The target was an Imm26 family immunity protein from Flavobacteriaceae.

Target sequence: MKSENHYGRHIKLKYHQHNSTMSKIKKGDVFEVKLGEEEVGFFQYLLLDPAQLNSEVIRIFSYRSKERDNYDLNQIVNSEIDFFAHVVIPFGFTTKLWKKIGNVDLESDLERPLFRAVFGEKREFKGNRIIYKKTDQWQVWRAGDSFDSRRPLGWITEGNKDIDLGMVKAPNEIVHRMKTGEYSYSYYT

Starting minibinder sequence: MNIDSENTIADLMNRIQTNPDLFKSPEDRQKVVDLLKKLMMALSMGKGFEDVIYDEESREQVEIMMEAFGLKSPEELIEFLKKEAQ

Modelled complex:
């Protein structure tokens, strides 16, 4: 817990209060993500997505920095967006993969991201490897719309491949993608 | 707890999303999602599945999940969760 070095007693009291009220993470909260080698990245909480189990939708930025005690939050949230994802943000706190560093109000005209997923999931393994499966059963929805708003997408093409995967990711998978450019696995392509 | 267990919980949440017919209602589905979130939080704090599954406040959520997955007891649910990491 790096932030405790400077404000240990106060941070510990705030951390305890945050644990008892973790449901109070709010839109626009900005987070520092540990990537290793004193390197950090950042994401911002946007909204809850009813179509993906009321999970939190975040935007992850391409901007990277050395680990510091404070950051220019406006520089961060105005940087290039790398990808969007679904997560349960509190799990990154207890695994110490990320921490809140502030809040910047979201743009009033922020366009909500699209997500895609395959329904009726089937998995195929070859030995201990997951076999990626081509499918035309992709569906798409706009974050924040109802589950019933999903529409067929069909096959992945050059025109739709950049729509982000609409599956909840554990914090370690977010970190993995931030470092490598892709998730460690997927069942469908 | 460990990466495999957290990935297993996230995978179960995604199975629930992609198979909505497992539950009688969206409300029952959400209750099981909330249980899975409790499980992931407990694991991240170094606790086990047992610490959540036997908690009285989780009883209804556990019952709904057991019914949806055809499990007969909390012990079977714990074993199911442990084996899903395979």
């Amino acid at each position: 817990m790096k932030s405790e070095n400077h404000y240990g007693r106060h941070i510990k009291l705030k951390y305890h209060q945050h644990n008892s009220t973790m449901s109070k993470i709010k839109k626009g909260d900005v987070f520092e993500v540990k990537l290793g080698e004193e390197e950090v990245g950042f994401f911002q909480y946007l909204l809850l997505d009813p179509a993906q189990l009321n999970s939190e939708v975040i935007r992850i930025f391409s901007y990277r920095s050395k680990e510091r005690d404070n950051y220019d939050l406006n520089q961060i949230v105005n940087s290039e967006i790398d990808f969007f994802a679904h997560v349960v943000i509190p799990f990154g706190f207890t695994t110490k993969l990320w921490k809140k560093i502030g809040n910047v109000d979201l743009e009033s005209d922020l366009e909500r991201p699209l997500f895609r997923a395959v329904f009726g999931e089937k998995r195929e393994f070859k030995g201990n490897r997951i076999i990626y499966k081509k499918t035309d059963q992709w569906q798409v929805w706009r974050a924040g719309d109802s589950f019933d708003s999903r529409r067929p997408l069909g096959w992945i093409t050059e025109g739709n491949k950049d729509i982000d995967l609409g599956m909840v990711k554990a914090p370690n998978e977010i970190v993995h993608r931030m470092k490598t450019g892709e998730y460690s696995y997927s069942y469908y392509t | 707890m460990n990466i495999d267990s957290e990935n297993t919980i996230a995978d179960l949440m995604n199975r629930i999303q992609t198979n909505p017919d497992l539950f009688k209602s969206p409300e029952d589905r959400q209750k099981v999602v909330d249980l899975l979130k409790k499980l992931m939080m407990a694991l991240s704090m170094g606790k086990g599945f047992e610490d959540v599954i036997y908690d009285e406040e989780s009883r209804e959520q556990v019952e709904i999940m057991m019914e949806a997955f055809g499990l007969k007891s909390p012990e079977e649910l714990i074993e199911f969760l442990k084996k899903e990491a395979q």

All structures and binding outcomes described here were computed rather than measured.

## Design 1: Four positions in two helices

The starting binder, the first baseline, received E6→D/K37→R/M40→Q/S44→T. Its E6 had grazed the target's T95, A170 and N172, its K37 and M40 had rested against target F91, and its S44 had hydrogen-bonded to target T94.

The design ranked worse, and no reliable complex was predicted. Polar glutamine may have covered the F91 ring less well than methionine, but none of the four replacements could be singled out.

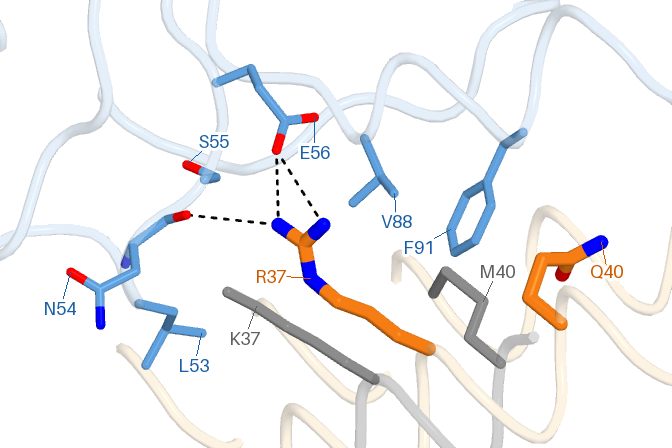
K37→R and M40→Q near target V88 and F91, with old side chains in gray, new ones in orange and target residues in blue. These views use one predicted model apiece and draw its polar contacts as dashes; the text goes by what most predictions agree on, which may be fewer bonds.

## Design 2: Positions 11, 15, 29 and 44

Next came D11→Q/R15→Y/R29→K/S44→T. Binder D11 and S44 had hydrogen-bonded to target Y187 and T94, respectively. Binder R15 had brushed target E121 and R123, and binder R29 had brushed target L53 and F147.

The replacements were predicted to be tolerated, with no clear gain, and were not kept. In a shifted pose, binder Q11 hydrogen-bonded to target Y185 and Y187, and binder Y15 to the backbone of target R123. Both lay against target F125. Binder T44 preserved the bond to T94, while K29 made no lasting contact. Extra contacts did not guarantee a higher rank.

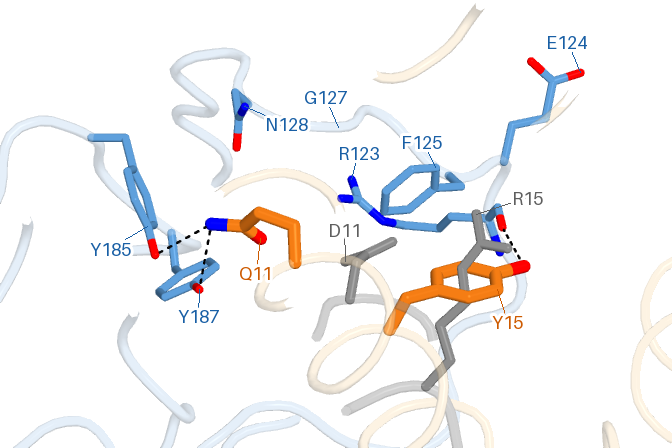
D11→Q and R15→Y beside target R123, F125, Y185 and Y187.

## Design 3: An aromatic ring at position 14

N14→F replaced a binder residue that had hydrogen-bonded to target Q52 and the backbone of V168, while packing against M167 and V168.

Predicted binding was weaker, with no dependable pose. Phenylalanine cannot form asparagine's side-chain hydrogen bonds, and its ring may also have been too bulky for this site.

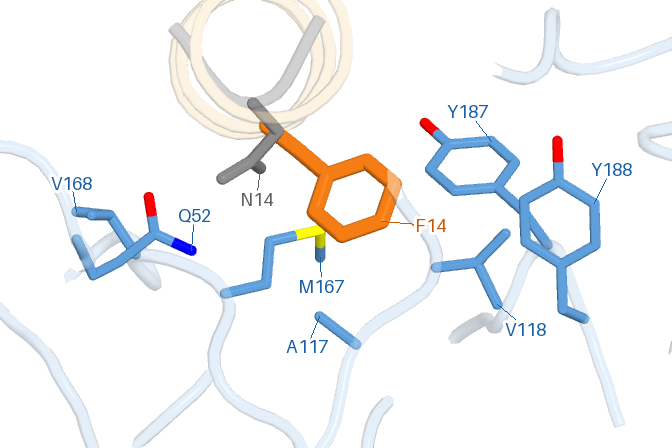
N14→F among target Q52, M167 and V168.

## Design 4: A longer acid in a loop

D21→E lengthened a binder loop residue that had no stable contact with the target.

The ranking was essentially unchanged, and the baseline stood. E21 made no stable contact either, although the pose moved. An extra methylene group with the same charge probably mattered little here.

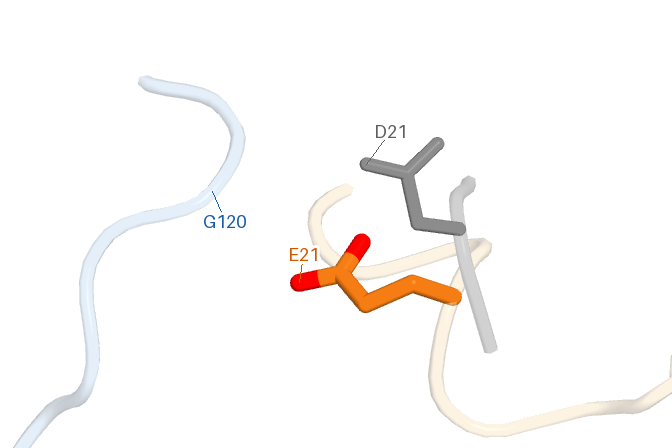
D21→E with target G120.

## Design 5: Positions 17 and 33

Q17→Y/V33→L enlarged two binder residues that had both touched target L53. Q17 had also packed against target Q52 and F119 and hydrogen-bonded to the backbone of A51.

The calculation disfavored the pair and could not place the binder confidently. Crowding around L53 or loss of the glutamine's hydrogen bond could have been responsible.

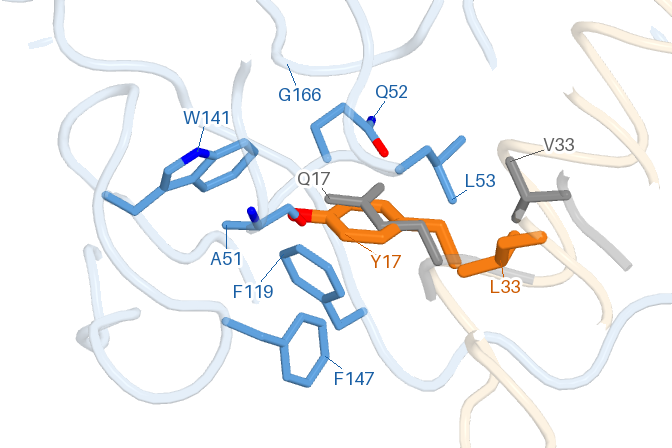
Q17→Y and V33→L around target A51, Q52, L53 and F119.

## Design 6: The first helix and its following loop

In N2→L/E6→S/D11→N/D21→E, binder N2 and D21 had lacked steady target contacts. Binder E6 had only skimmed target T95, A170 and N172, whereas D11 had hydrogen-bonded to target Y187.

This design ranked better and became the baseline. Binder L2 packed against target T94, S6 and N11 touched the target only lightly, and E21 stayed free. As the pose shifted, binder I3, I9 and A10 gained packing against target T95, F91 and A170, respectively. Closer seating of the first helix may explain the gain, which belonged to the set as a whole.

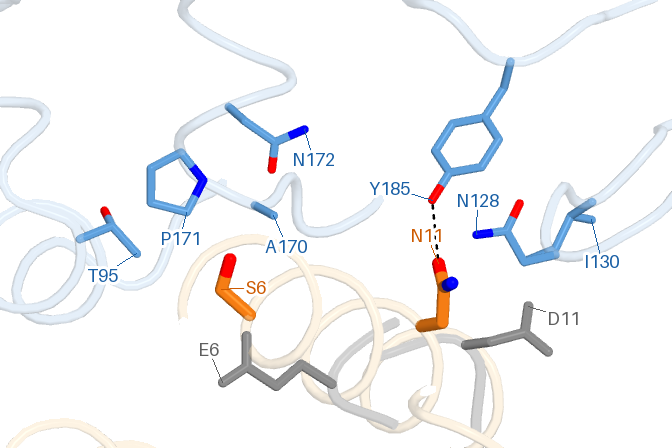
D11→N and E6→S with target T95, N128, A170, N172 and Y185.

## Design 7: Charges at positions 18 and 67

T18→D/E67→K followed. In the baseline, binder T18 had packed against and hydrogen-bonded to target R123, and had shared a backbone hydrogen bond with target G120. Binder E67, in the fourth helix, had no regular partner on the target.

The pair was predicted to be advantageous and was carried forward. Binder D18 formed a salt bridge with R123, while K67 remained out of contact. Pairing a carboxylate with the positive arginine was the likelier cause, though it was not tested alone.

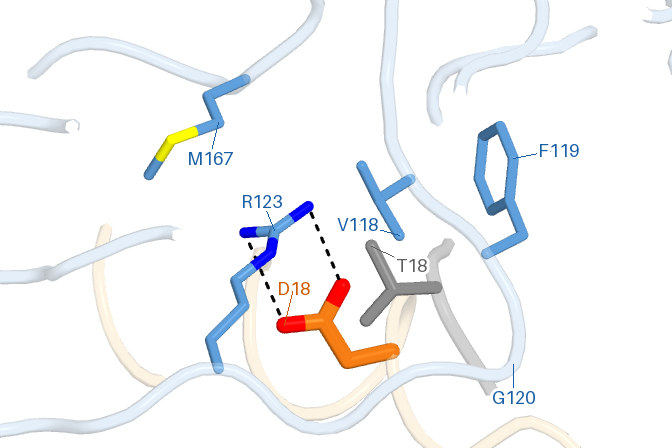
T18→D near target G120 and R123.

## Design 8: Positions 17 and 40

Q17→L/M40→S altered both interface helices. Binder Q17 had bonded to the backbone of target A51 and touched Q52, L53 and F119, while binder M40 had covered target F91 and T94.

By the model, this design was much less likely to bind, and no convincing pose emerged. Leucine lacks a hydrogen-bonding side chain, and serine offers little nonpolar surface to an aromatic ring, so either replacement could have been costly.

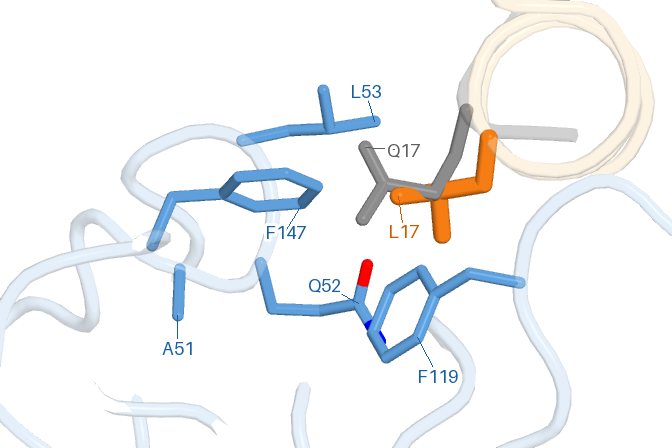
Q17→L near target A51, Q52, L53 and F119.

## Design 9: Two aromatic replacements

S44→Y/E57→W changed binder S44, which had rested on target T94, and binder E57, which had no persistent target contact.

The design ranked about level with the baseline and was not adopted. Binder Y44 packed against target H18, F93 and T94, and binder W57 reached target K12. These sites apparently had room for large rings but offered little reward for them.

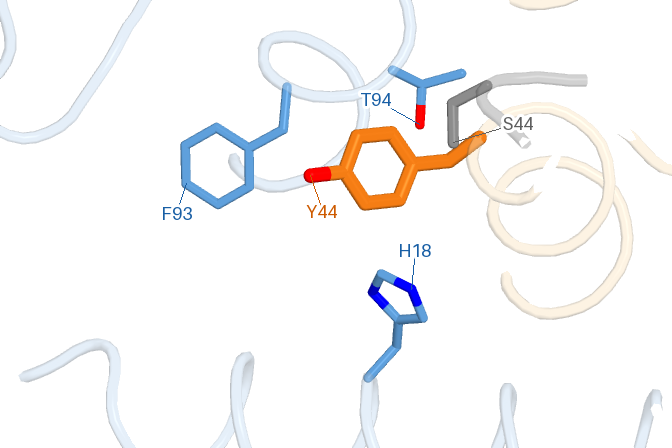
S44→Y beside target H18, F93 and T94.

## Design 10: Positions 9 and 29

I9→V/R29→L shortened two binder side chains. I9 had packed against target F91, and R29 against target L53.

Predicted binding was far weaker, and the binder's placement was uncertain. Valine may have fallen short of F91, or leucine may have been a poor substitute for arginine's long, charged side chain. The two effects could not be separated.

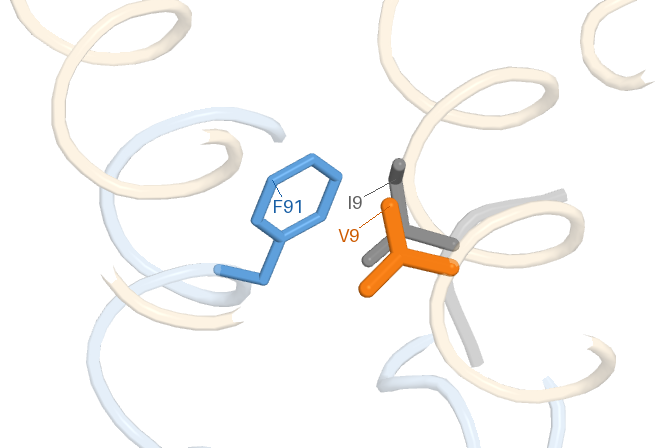
I9→V next to target F91.

## Design 11: Positions 10, 11, 29 and 37

The binder next received A10→M/N11→D/R29→I/K37→R. Its A10, R29 and K37 had lain against target A170, L53 and V88, respectively, and its N11 had no steady contact.

The combination ranked far worse. Binder M10 reached target F91, V168, K169 and A170, and binder R37 gained a salt bridge with target E56 and a hydrogen bond to the N54 backbone. Binder D11 stayed free, and I29 scarcely met L53. However, the pose shifted: binder M13 and N14 lost their packing on target V168, and binder I3 lost its packing on target N172. The long methionine may have displaced the first helix, although the other replacements could have contributed.

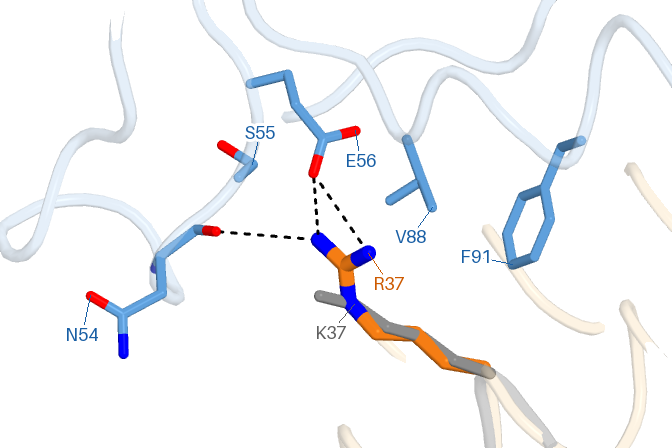
K37→R near target N54, E56 and V88.

## Design 12: Leucine at position 10

A10→L enlarged the small binder residue that had packed against target A170.

The calculation strongly disfavored it and yielded no trustworthy pose. Leucine probably projected too far from the helix for the space beside target V168, K169 and A170.

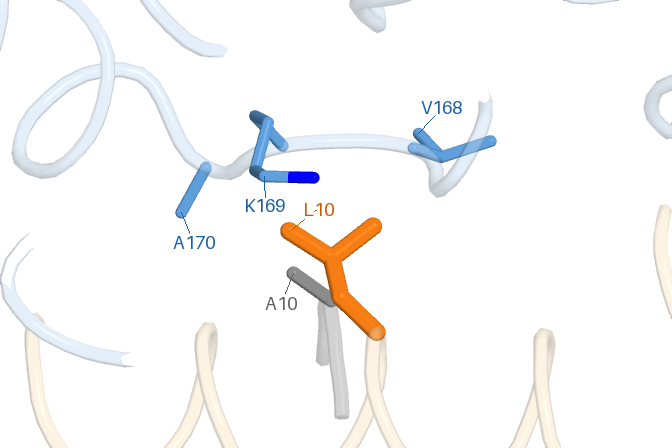
A10→L facing target V168, K169 and A170.

## Design 13: Positions 17 and 57

Q17→I/E57→Q again changed binder Q17, with its hydrogen bond to the target's A51 backbone and its packing on Q52, L53 and F119. Binder E57 had no steady partner.

The pair was predicted to be highly damaging. Binder I17 retained all the packing partners but lost the hydrogen bond, and Q57 remained out of contact. That bond therefore seemed important, consistent with the lower ranks of the tyrosine and leucine designs, although position 17 was never changed alone.

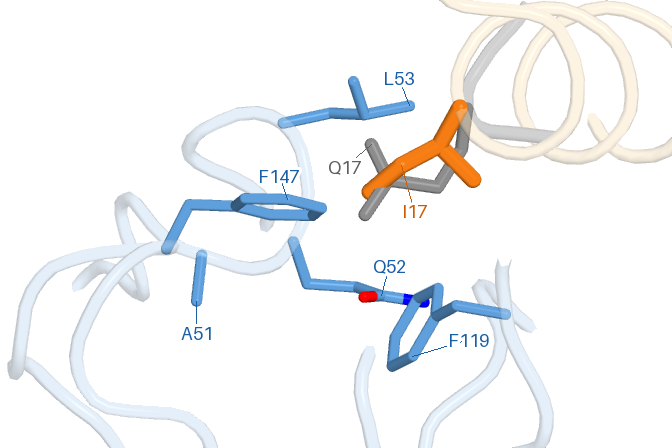
Q17→I among target A51, Q52, L53 and F119.

## Design 14: Asparagine at position 37

K37→N replaced the binder lysine that had packed against target V88.

The design ranked far below the baseline. Binder N37 only grazed target V88 and F91, and in the altered pose binder M13 lost contact with target V168. Lysine's long hydrocarbon stem probably supplied packing that a short amide could not.

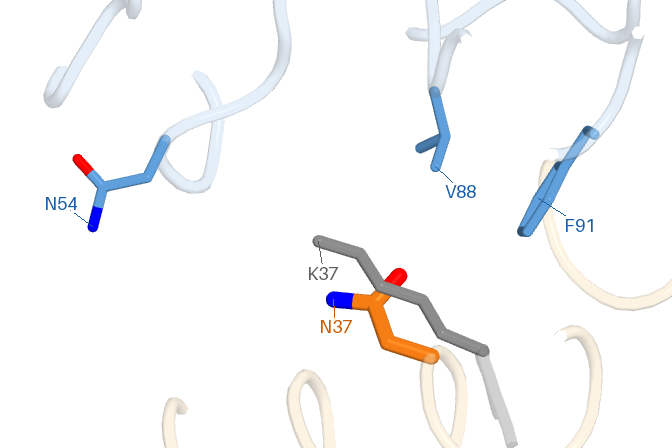
K37→N near target V88 and F91.

## Design 15: Glutamate at position 10

A10→E put a charge where the binder's alanine had touched target A170.

The model found binding much less likely and settled on no reliable pose. Glutamate was probably too long, and burying its charge near target F91 and V168 would have been costly despite the neighboring K169.

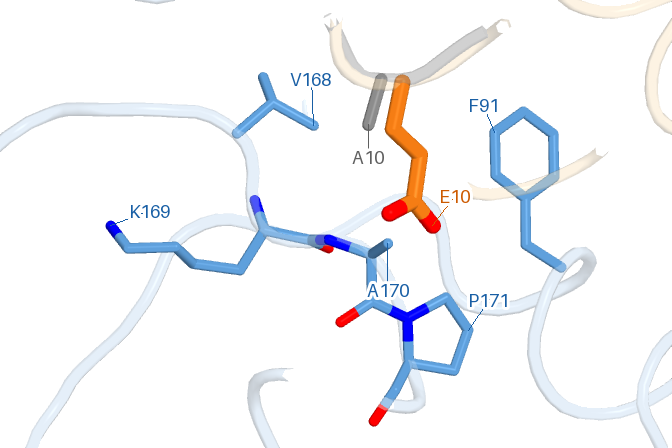
A10→E laid onto the earlier design's pose, near target F91, V168, K169 and A170.

## Design 16: An isomer at position 39

L39→I changed the branching of a residue in the binder's second helix that had no sustained target contact.

The calculation favored this replacement, making it the new baseline. I39 made no sustained contact either. Elsewhere, binder S6, Q30 and M41 gained packing on target F91, N54 and T94, respectively, while binder L2 and M40 lost theirs on T94. The contacts did not clearly explain the gain, which may have come from repacking within the binder.

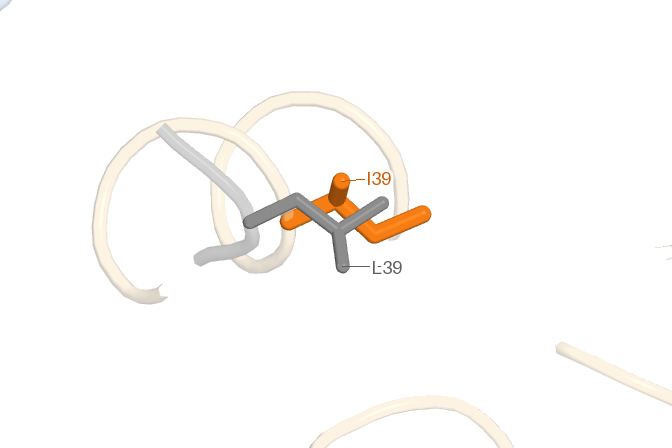
L39→I, with no target residue close enough to be drawn.

## Design 17: Valine at position 10

A10→V added two methyl groups to the binder residue resting on target A170.

Predicted binding was stronger, and the replacement was kept. Binder V10 packed against target F91, V168, K169 and A170, and with a shift in pose, binder Q17 gained a hydrogen bond to target Q52. Methionine had reached the same four residues in a much poorer design, so shape seemed decisive. Compact valine probably filled a shallow hollow that methionine, leucine and glutamate overfilled, although those were tried before L39→I.

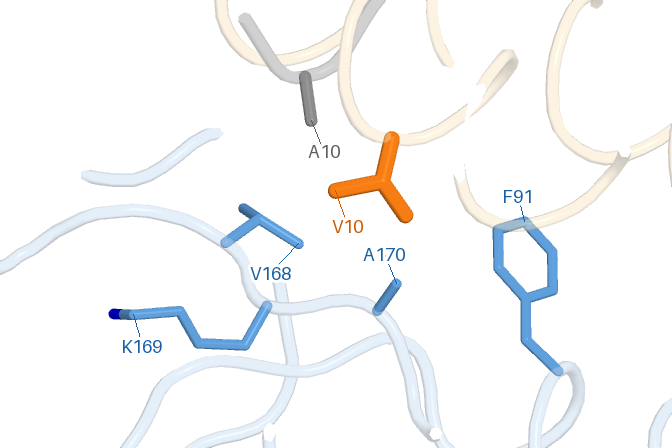
A10→V against target F91, V168, K169 and A170.

## Design 18: Two loop positions

P20→L/D55→E altered binder P20, which had lightly touched target G120, and binder D55, which had no stable target contact.

This design ranked much worse. Binder L20 packed against target F147, and E55 brushed target K12 and Y15. The pose moved, however, costing binder Q17 its bond to target Q52, and binder R29 and Q30 their packing on target L53 and N54. Removing the rigid proline may have loosened the turn between the interface helices, but its role was not isolated.

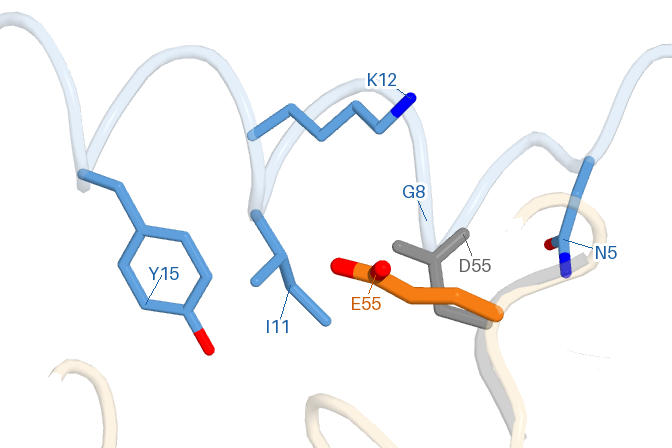
D55→E near target K12 and Y15, with the old binder laid onto the new pose.

## What the predictions favored

Design 17 was the best overall. It carried N2→L/E6→S/A10→V/D11→N/T18→D/D21→E/L39→I/E67→K, ranked far above the start and had a confidently predicted interface.

Final sequence: MLIDSSNTIVNLMNRIQDNPELFKSPEDRQKVVDLLKKIMMALSMGKGFEDVIYDEESREQVEIMMKAFGLKSPEELIEFLKKEAQ

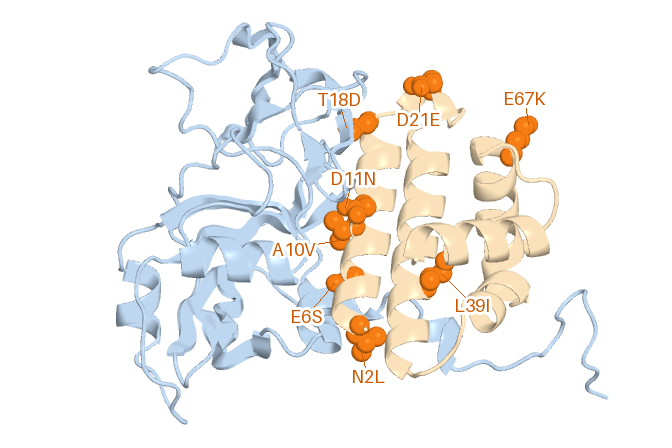
The whole final complex, with the target in pale blue, the binder in pale orange and side chains that differ from the start as orange spheres.

The predictions favored two helices laid closely over a largely nonpolar target surface. Binder I9, V10 and M40 covered target F91, and binder M13, R29 and V33 gathered around target L53. Position 10 did best with a compact hydrophobic side chain, and position 37 with lysine, whose long stem could reach target V88.

Polar binder residues anchored this packing. The amides of N7, N14, Q17 and Q30 suited hydrogen bonding to target N172, the V168 backbone, A51 and Q52, and L53 and N54, respectively. An acid at binder position 18 complemented target R123.

The calculations argued against long or charged side chains at binder position 10, a bulky ring at 14 and a short amide at 37. Evidence from combined replacements also advised against giving up Q17, shrinking I9 or M40, making position 29 hydrophobic, or removing P20. Added contacts at the margins brought little, and those gained at the expense of the central interface accompanied much weaker predicted binding.